User: How does a helical minibinder grip a surface where aromatic rings sit among charged side chains? The site belongs to a Barstar family protein from Gammaproteobacteria.

Target: MDDPQQTWDDYYSRIKTRKVDEATMLWENMLKAGVSSETVFAMDFTHFCDLPEKLKELGKQLSENYELEFSHVDDKGYQFLSGTTRPYGNELSQVDFIGWVEFMCDVAQSYSCVFSSFTIESPELGLIWSNKDVESEKG

Starting binder: MSSIELIEEQQAELIEIFKEIEEASEDLQISVGALRLIRRFMEESKSLSPEEAAEEFDEVAEELQKMLREARSR

Predicted structure:
């Protein structure tokens, strides 16, 4: 008999593993493009939930550190929360970037929301990377 | 079979449908929706009679099968 809580935990664990793998692959690409430990980045992210009240609570926590925007609730009952570090810049190591992705996975899970996507940009290099650039490589 | 054992079998059957949904689609909105339906059934069935739980199980299973068909068609 599968335990319902274990099914939920396993599901989120697979999401987190996938997001971390995507972030790792992105960092390798970023290094090839000339990113260094002194490069300043801007980051964007999106979470969603099929229970808008849960997403609102996630937004309350994240609003302390991020500028946020909520989508309208769509016709299937989903709502999206987008956030950004802009206009502020961040110097990041690989460990910092992976830790940030892990945090986004964990904080979404704590509110029964889902961390959907993220982007990282170097304005100096004029380059932007998204986890969606590497999603197809898992299959 | 006791009512507890029947509900546990119903729960296991719903979880198996969810696993098929997840295998059929990478769409996180579909899989989250499926898990939420299963979780709701598990919470509600604690206070339902066996007849009420069977009705709710049928409704949830039908919705999950609809989601599975949608996942497979993408």
């Amino acid at each position: 008999m599968d335990d319902p809580q274990q099914t939920w935990d396993d599901y989120y664990s697979r999401i987190k593993t996938r997001k971390v793998d995507e972030a790792t692959m992105l960092w390798e690409n970023m290094l090839k493009a000339g990113v260094s430990s002194e490069t300043v980045f801007a980051m964007d992210f999106t979470h969603f939930c099929d229970l808008p009240e849960k997403l609102k609570e996630l937004g309350k926590q994240l609003s302390e550190n991020y500028e946020l925007e909520f989508s309208h609730v769509d016709d299937k009952g989903y709502q999206f929360l987008s956030g950004t570090t802009r206009p502020y810049g961040n110097e990041l190591s690989q460990v910092d970037f992976i830790g940030w992705v892990e945090f986004m996975c964990d904080v979404a899970q704590s509110y029964s929301c889902v961390f959907s996507s993220f982007t990282i940009e170097s304005p100096e290099l004029g380059l932007i990377w998204s986890n969606k650039d590497v999603e197809s490589e898992k299959g | 079979m006791s009512s507890i054992e029947l509900i546990e079998e119903q729960q296991a059957e719903l979880i198996e449908i969810f696993k098929e949904i997840e295998e059929a689609s990478e769409d996180l909105q579909i899989s989250v929706g499926a898990l939420r339906l299963i979780r709701r059934f598990m919470e509600e069935s604690k206070s339902l009679s066996p007849e009420e739980a069977a009705e709710e199980f049928d409704e949830v299973a039908e919705e999950l099968q609809k989601m599975l068909r949608e996942a497979r068609s993408r």

Model: It has to cover nonpolar surface while leaving charges with water or a partner. All structures and outcomes here are computed, with no experimental confirmation. Each candidate carries binder mutations and is compared with the reference, the best design so far.

User: How does binding shift, if at all, with R39M?

Model: Predicted binding shifts sharply upward. On binder helix 2, R39 rests against target W8, while methionine also reaches target P4 and T7. An uncharged side chain probably suits this largely nonpolar patch better. This candidate becomes the reference.

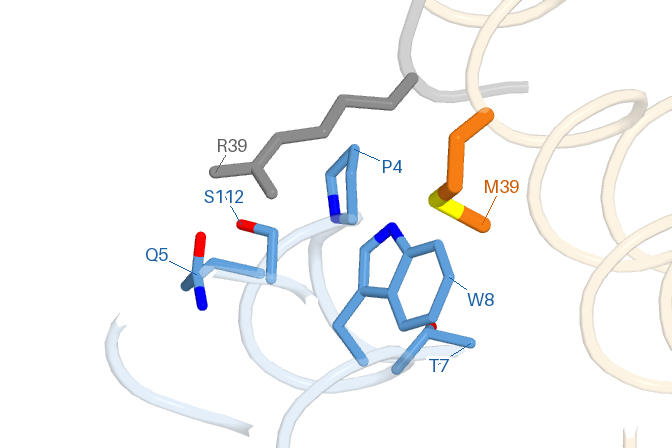
R39M, with the old side chain gray, the new one orange, and target residues including P4, T7 and W8 blue. The close-ups each come from a single predicted structure, whose polar contacts are dashed; the discussion ignores those that don't recur across predictions.

User: How does V32F+L35A fare against the reference?

Model: It fares better in the prediction, and both helix 2 mutations are kept. Like valine, F32 touches target F48 and V114, and it trades packing against target Y11 for W8, D50 and Y78. Binder A35 retains leucine's contacts with target W8 and Y11. Alanine may make room for the ring, but neither mutation can be credited alone.

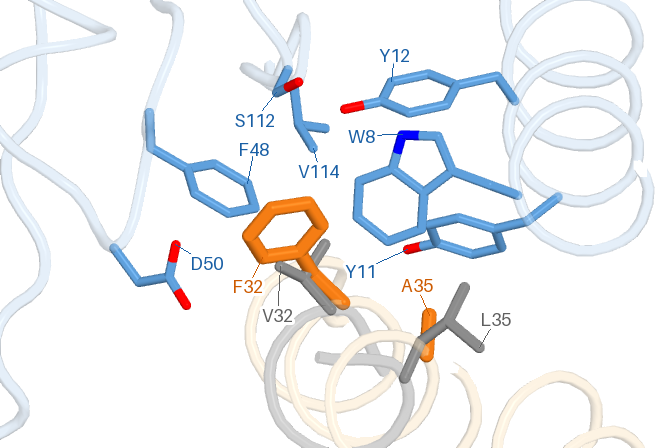
V32F+L35A among target W8, Y11, F48, D50 and V114.

User: Does E26P give better affinity?

Model: Yes, better predicted affinity, and it carries forward. In the binder's loop, E26 touches target R18 but also lies against negatively charged target E135. Proline keeps only the latter contact, plausibly relieving repulsion and stiffening the loop.

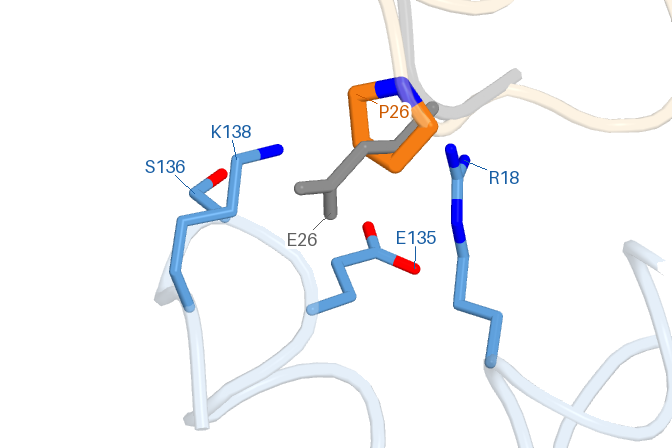
E26P near target R18, E135 and K138.

User: Does I4E undermine what the reference does well?

Model: No, it is predicted to keep pace. Neither residue at this helix 1 position makes a lasting target contact, and the reference stays.

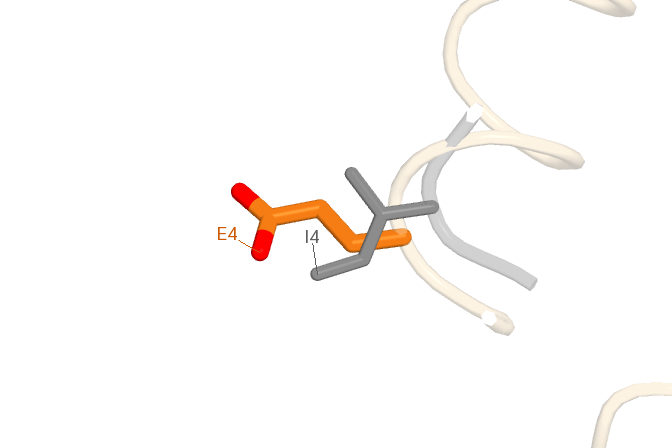
I4E, with no target residue close enough to draw.

User: Which way, if any, does binding move with L28Q+M42W?

Model: Modelled binding moves steeply downward. On binder helix 2, L28 nestles against target I15, F48 and V114. Glutamine hydrogen-bonds to target K19 but leaves I15 and V114. Binder M42 spans target D2, D3, P4 and T7, whereas tryptophan meets only P4. Either loss of packing could be responsible.

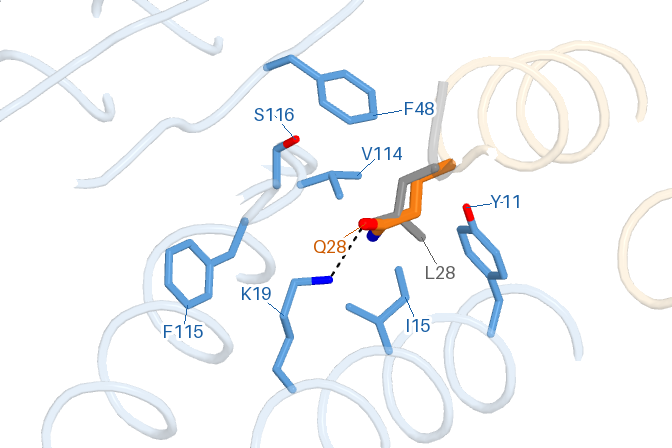
L28Q beside target I15, K19, F48 and V114.

User: How does E22Y+E70D compare with the reference?

Model: It is predicted to fare far worse. Binder E22, on helix 1, loses its salt bridge to target R14, although tyrosine adds contacts with target I15 and R18. On helix 3, shortening binder E70 breaks its bridge to target K76. The new contacts apparently cannot replace the charge pairs.

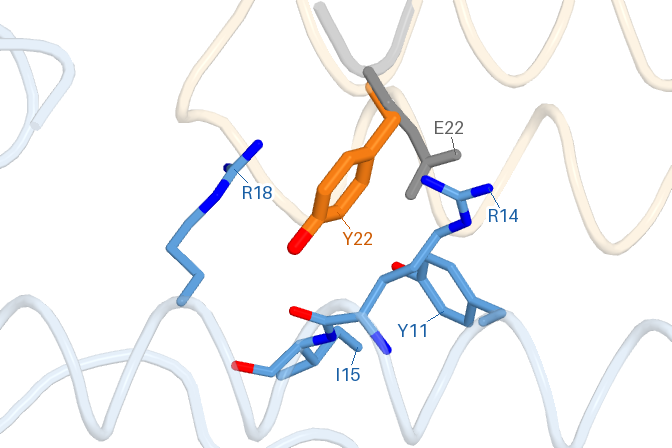
E22Y beside target Y11, R14, I15 and R18.

User: Does Q29I+F32K improve affinity?

Model: No, computed affinity is much poorer. On binder helix 2, I29 preserves glutamine's contacts with target F48, Y78 and F80. Binder K32 forms a salt bridge with target D50 but loses target Y78. Burying a charge where the ring sat is a likely cost, though the pair does not isolate it.

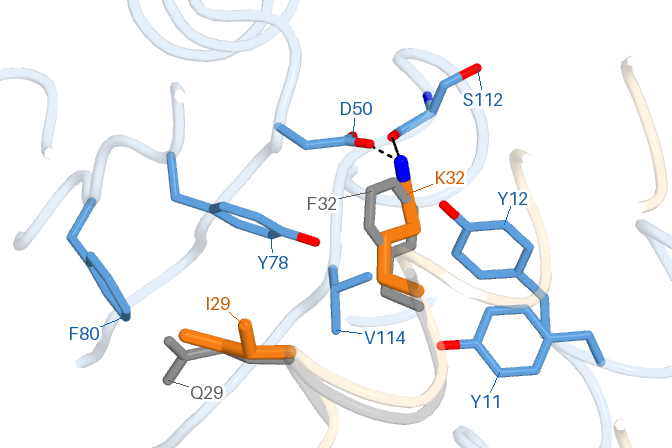
Q29I+F32K near target D50, Y78, F80 and V114.

User: Does E22K+F32A undermine the reference's strengths?

Model: Yes, severely, according to the prediction. The binder cannot be placed reliably, so its new contacts are unknown. Reversing the charge facing target R14 and removing the ring beside target W8 and F48 could both contribute.

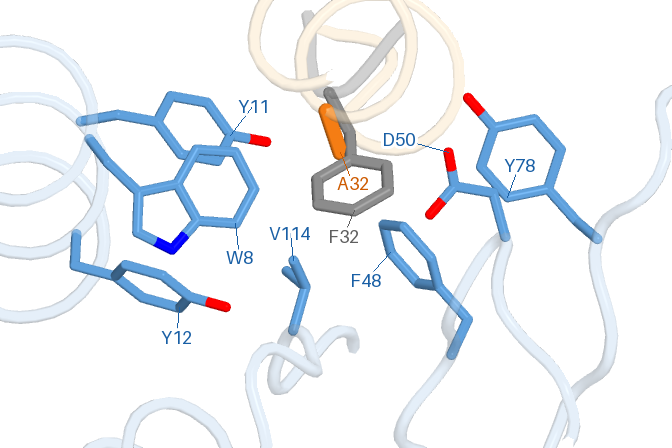
F32A with target W8, Y11, F48 and V114.

User: What shift in binding, if any, comes with F32H+M39R?

Model: A large downward shift is expected. Binder H32 keeps phenylalanine's neighbors and hydrogen-bonds to target Y78, but is more polar. Binder R39 holds target W8 while losing P4. Restoring arginine reverses an earlier gain, so histidine's share is unclear.

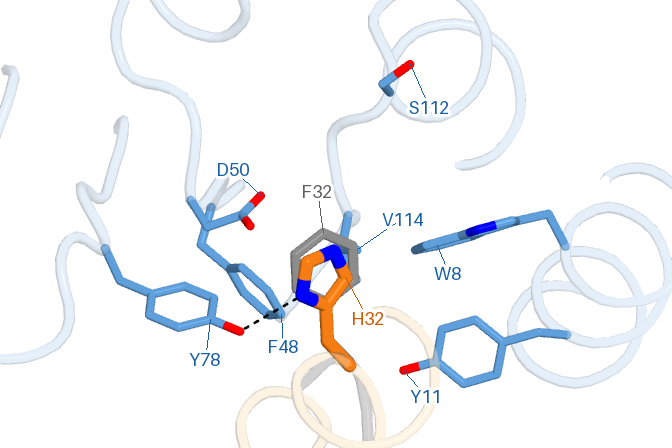
F32H among target W8, F48, D50 and Y78.

User: How does E22Y fare by itself?

Model: Far worse, in the prediction. Tyrosine still lies against target Y11 and hydrogen-bonds to target R18 and the R14 backbone, but cannot form glutamate's salt bridge. Binder E23 pairs with target R14 instead, without rescuing the candidate, which suggests that the acid's placement matters.

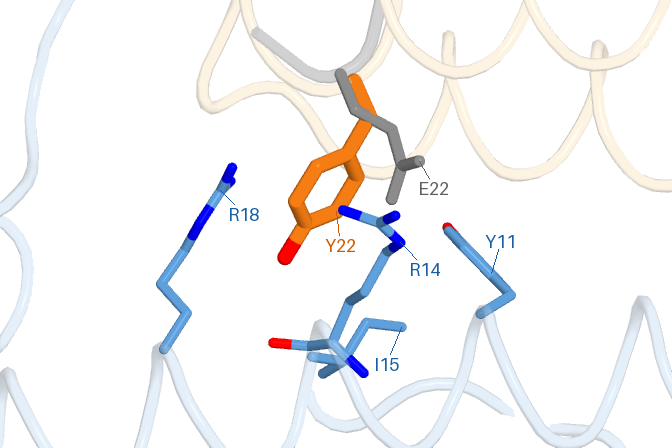
E22Y with target Y11, R14 and R18.

User: Does E22Q+Q29N bring better affinity?

Model: No, predicted affinity is far poorer. The mutations neutralize the partner of target R14 and shorten the side chain beside target F48, Y78 and F80. No trustworthy arrangement of the complex emerges, so contacts cannot settle the cause.

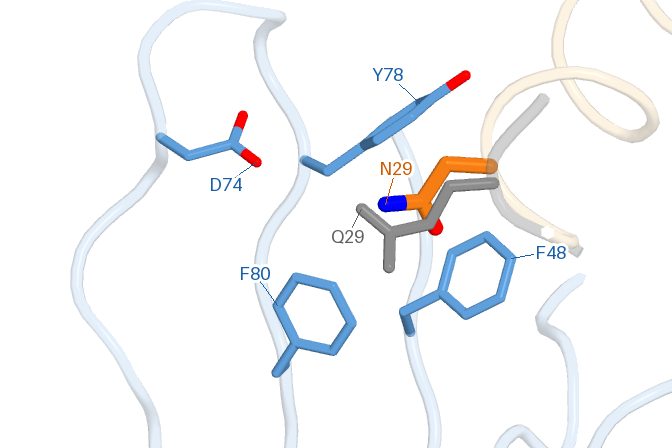
Q29N near target F48, Y78 and F80.

User: Does Q29P undercut the reference?

Model: No, it keeps pace in the prediction, and the reference stays. Proline retains glutamine's aromatic neighbors and backbone hydrogen bond to target Y78. Binder L28 loses its packing while binder E22 gains a salt bridge to target R18, perhaps an even trade.

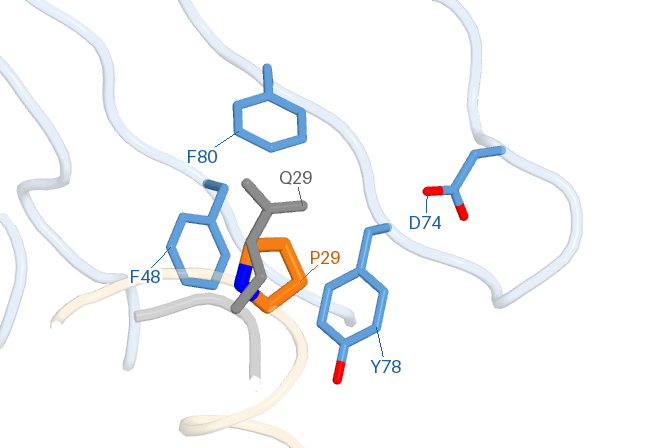
Q29P beside target F48, Y78 and F80.

User: How does binding shift, if at all, with K19L+M39A?

Model: Predicted binding shifts upward, and both mutations join the reference. Binder K19, on helix 1, has no stable target partner, whereas leucine leans on target R14. Binder A39 gives up target P4 but keeps W8, so methionine's reach seems dispensable here. Removing a positive charge near target R14 may help, but the effects are not separated.

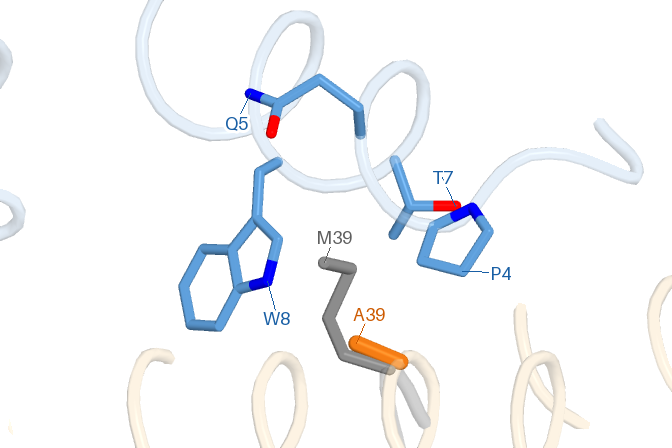
M39A near target P4, T7 and W8.

User: How does Q29P+S31T fare?

Model: It is predicted to fare worse. Binder P29 again preserves glutamine's contacts. On helix 2, binder S31 hydrogen-bonds to target Y11, while threonine here only touches it. Binder L19 and L28 also lose contact with target R14 and I15, respectively, and any of these losses may matter.

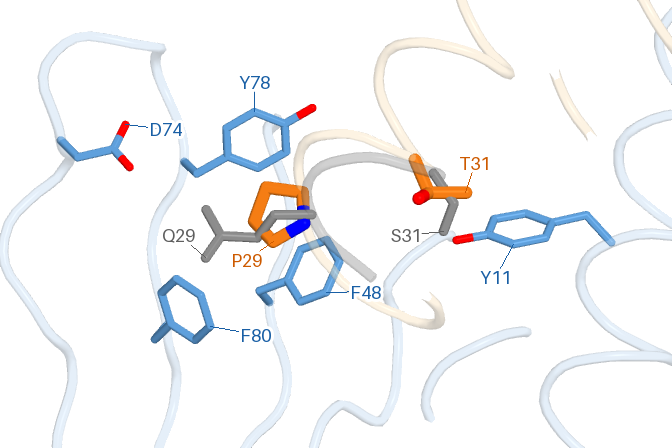
Q29P+S31T with target Y11, F48, Y78 and F80.

User: Does Q29P alone give better affinity than this reference has?

Model: No, computed affinity is about equal, so glutamine stays. Local contacts persist, and binder E22 again gains a bridge to target R18 as binder L28 slips away from target I15 and F48.

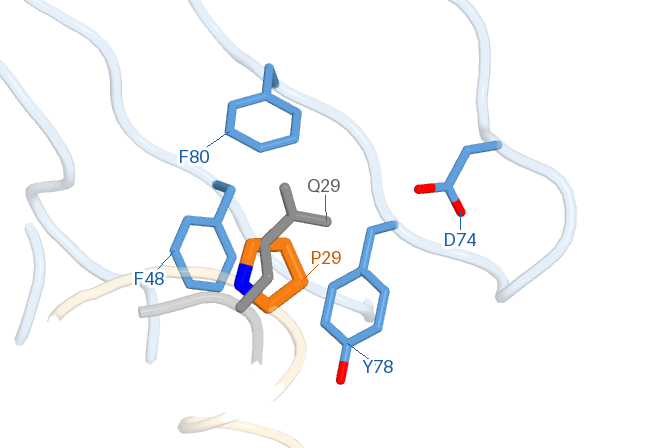
Q29P alongside target F48, Y78 and F80.

User: Does S31T alone undermine the reference?

Model: Yes, it greatly weakens predicted binding. Threonine keeps the hydrogen bond to target Y11 here, so its own contacts do not explain the drop. Binder L19 loses target R14, binder A39 loses target W8, and binder L28 loses its backbone bond to target Y11. The extra methyl may disturb how the helices sit.

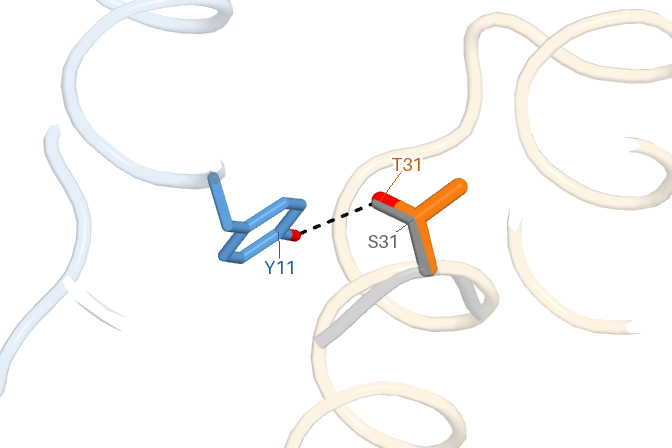
S31T beside target Y11.

User: How does binding respond to F18L+S31T?

Model: Predicted binding hardly shifts, and the reference stays. On helix 1, binder F18 lies against target Y11, whereas leucine only grazes target R14. Binder T31 keeps serine's hydrogen bond to target Y11. Since F18L offsets the cost of S31T, the smaller residue may leave room for threonine's methyl.

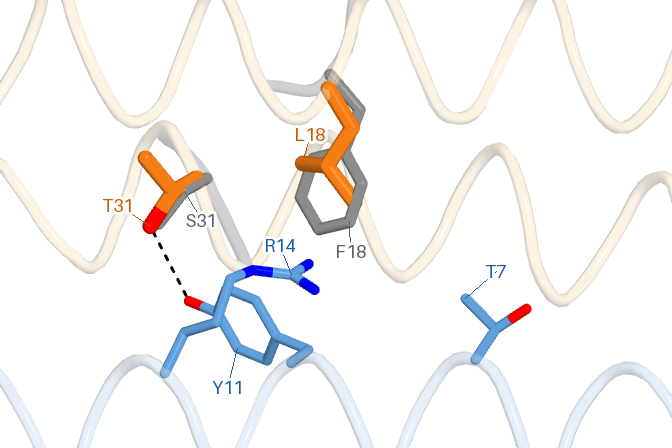
F18L+S31T near target T7, Y11 and R14.

User: Which design is best overall?

Model: The one carrying K19L+E26P+V32F+L35A+R39A. It has a confidently modelled interface and is predicted to bind far better than the start.

Its sequence: MSSIELIEEQQAELIEIFLEIEEASPDLQISFGAARLIARFMEESKSLSPEEAAEEFDEVAEELQKMLREARSR

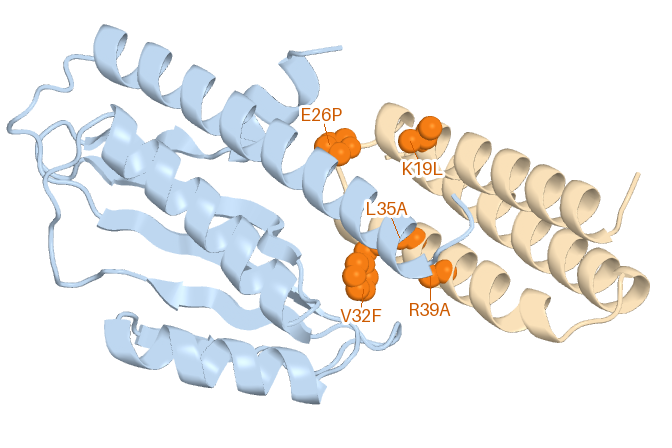
The whole final complex, with the target pale blue, the binder pale orange and the mutated side chains as orange spheres.

User: What does this target want from a binder?

Model: The predictions favor a largely nonpolar face on helix 2. Binder L28 covers target I15, F48 and V114, while binder F32, paired with a small A35, sits among the target's aromatic rings. Binder position 39 does well with methionine or alanine against target W8, and binder M42 covers target P4 and T7. Binder position 29 accepts glutamine or proline.

Around that face, they favor binder E22 opposite target R14, proline at binder position 26 beside target E135, and a small binder S31 bonding to target Y11. The best design also has binder L19 against target R14, and salt bridges from binder R36 and E70 to target D50 and K76, respectively.

On the binder, they disfavor arginine at 39, tyrosine at 22, and threonine at 31 while F18 remains. Polar replacements at 28 or 32 also look risky, though that evidence comes only from paired mutations.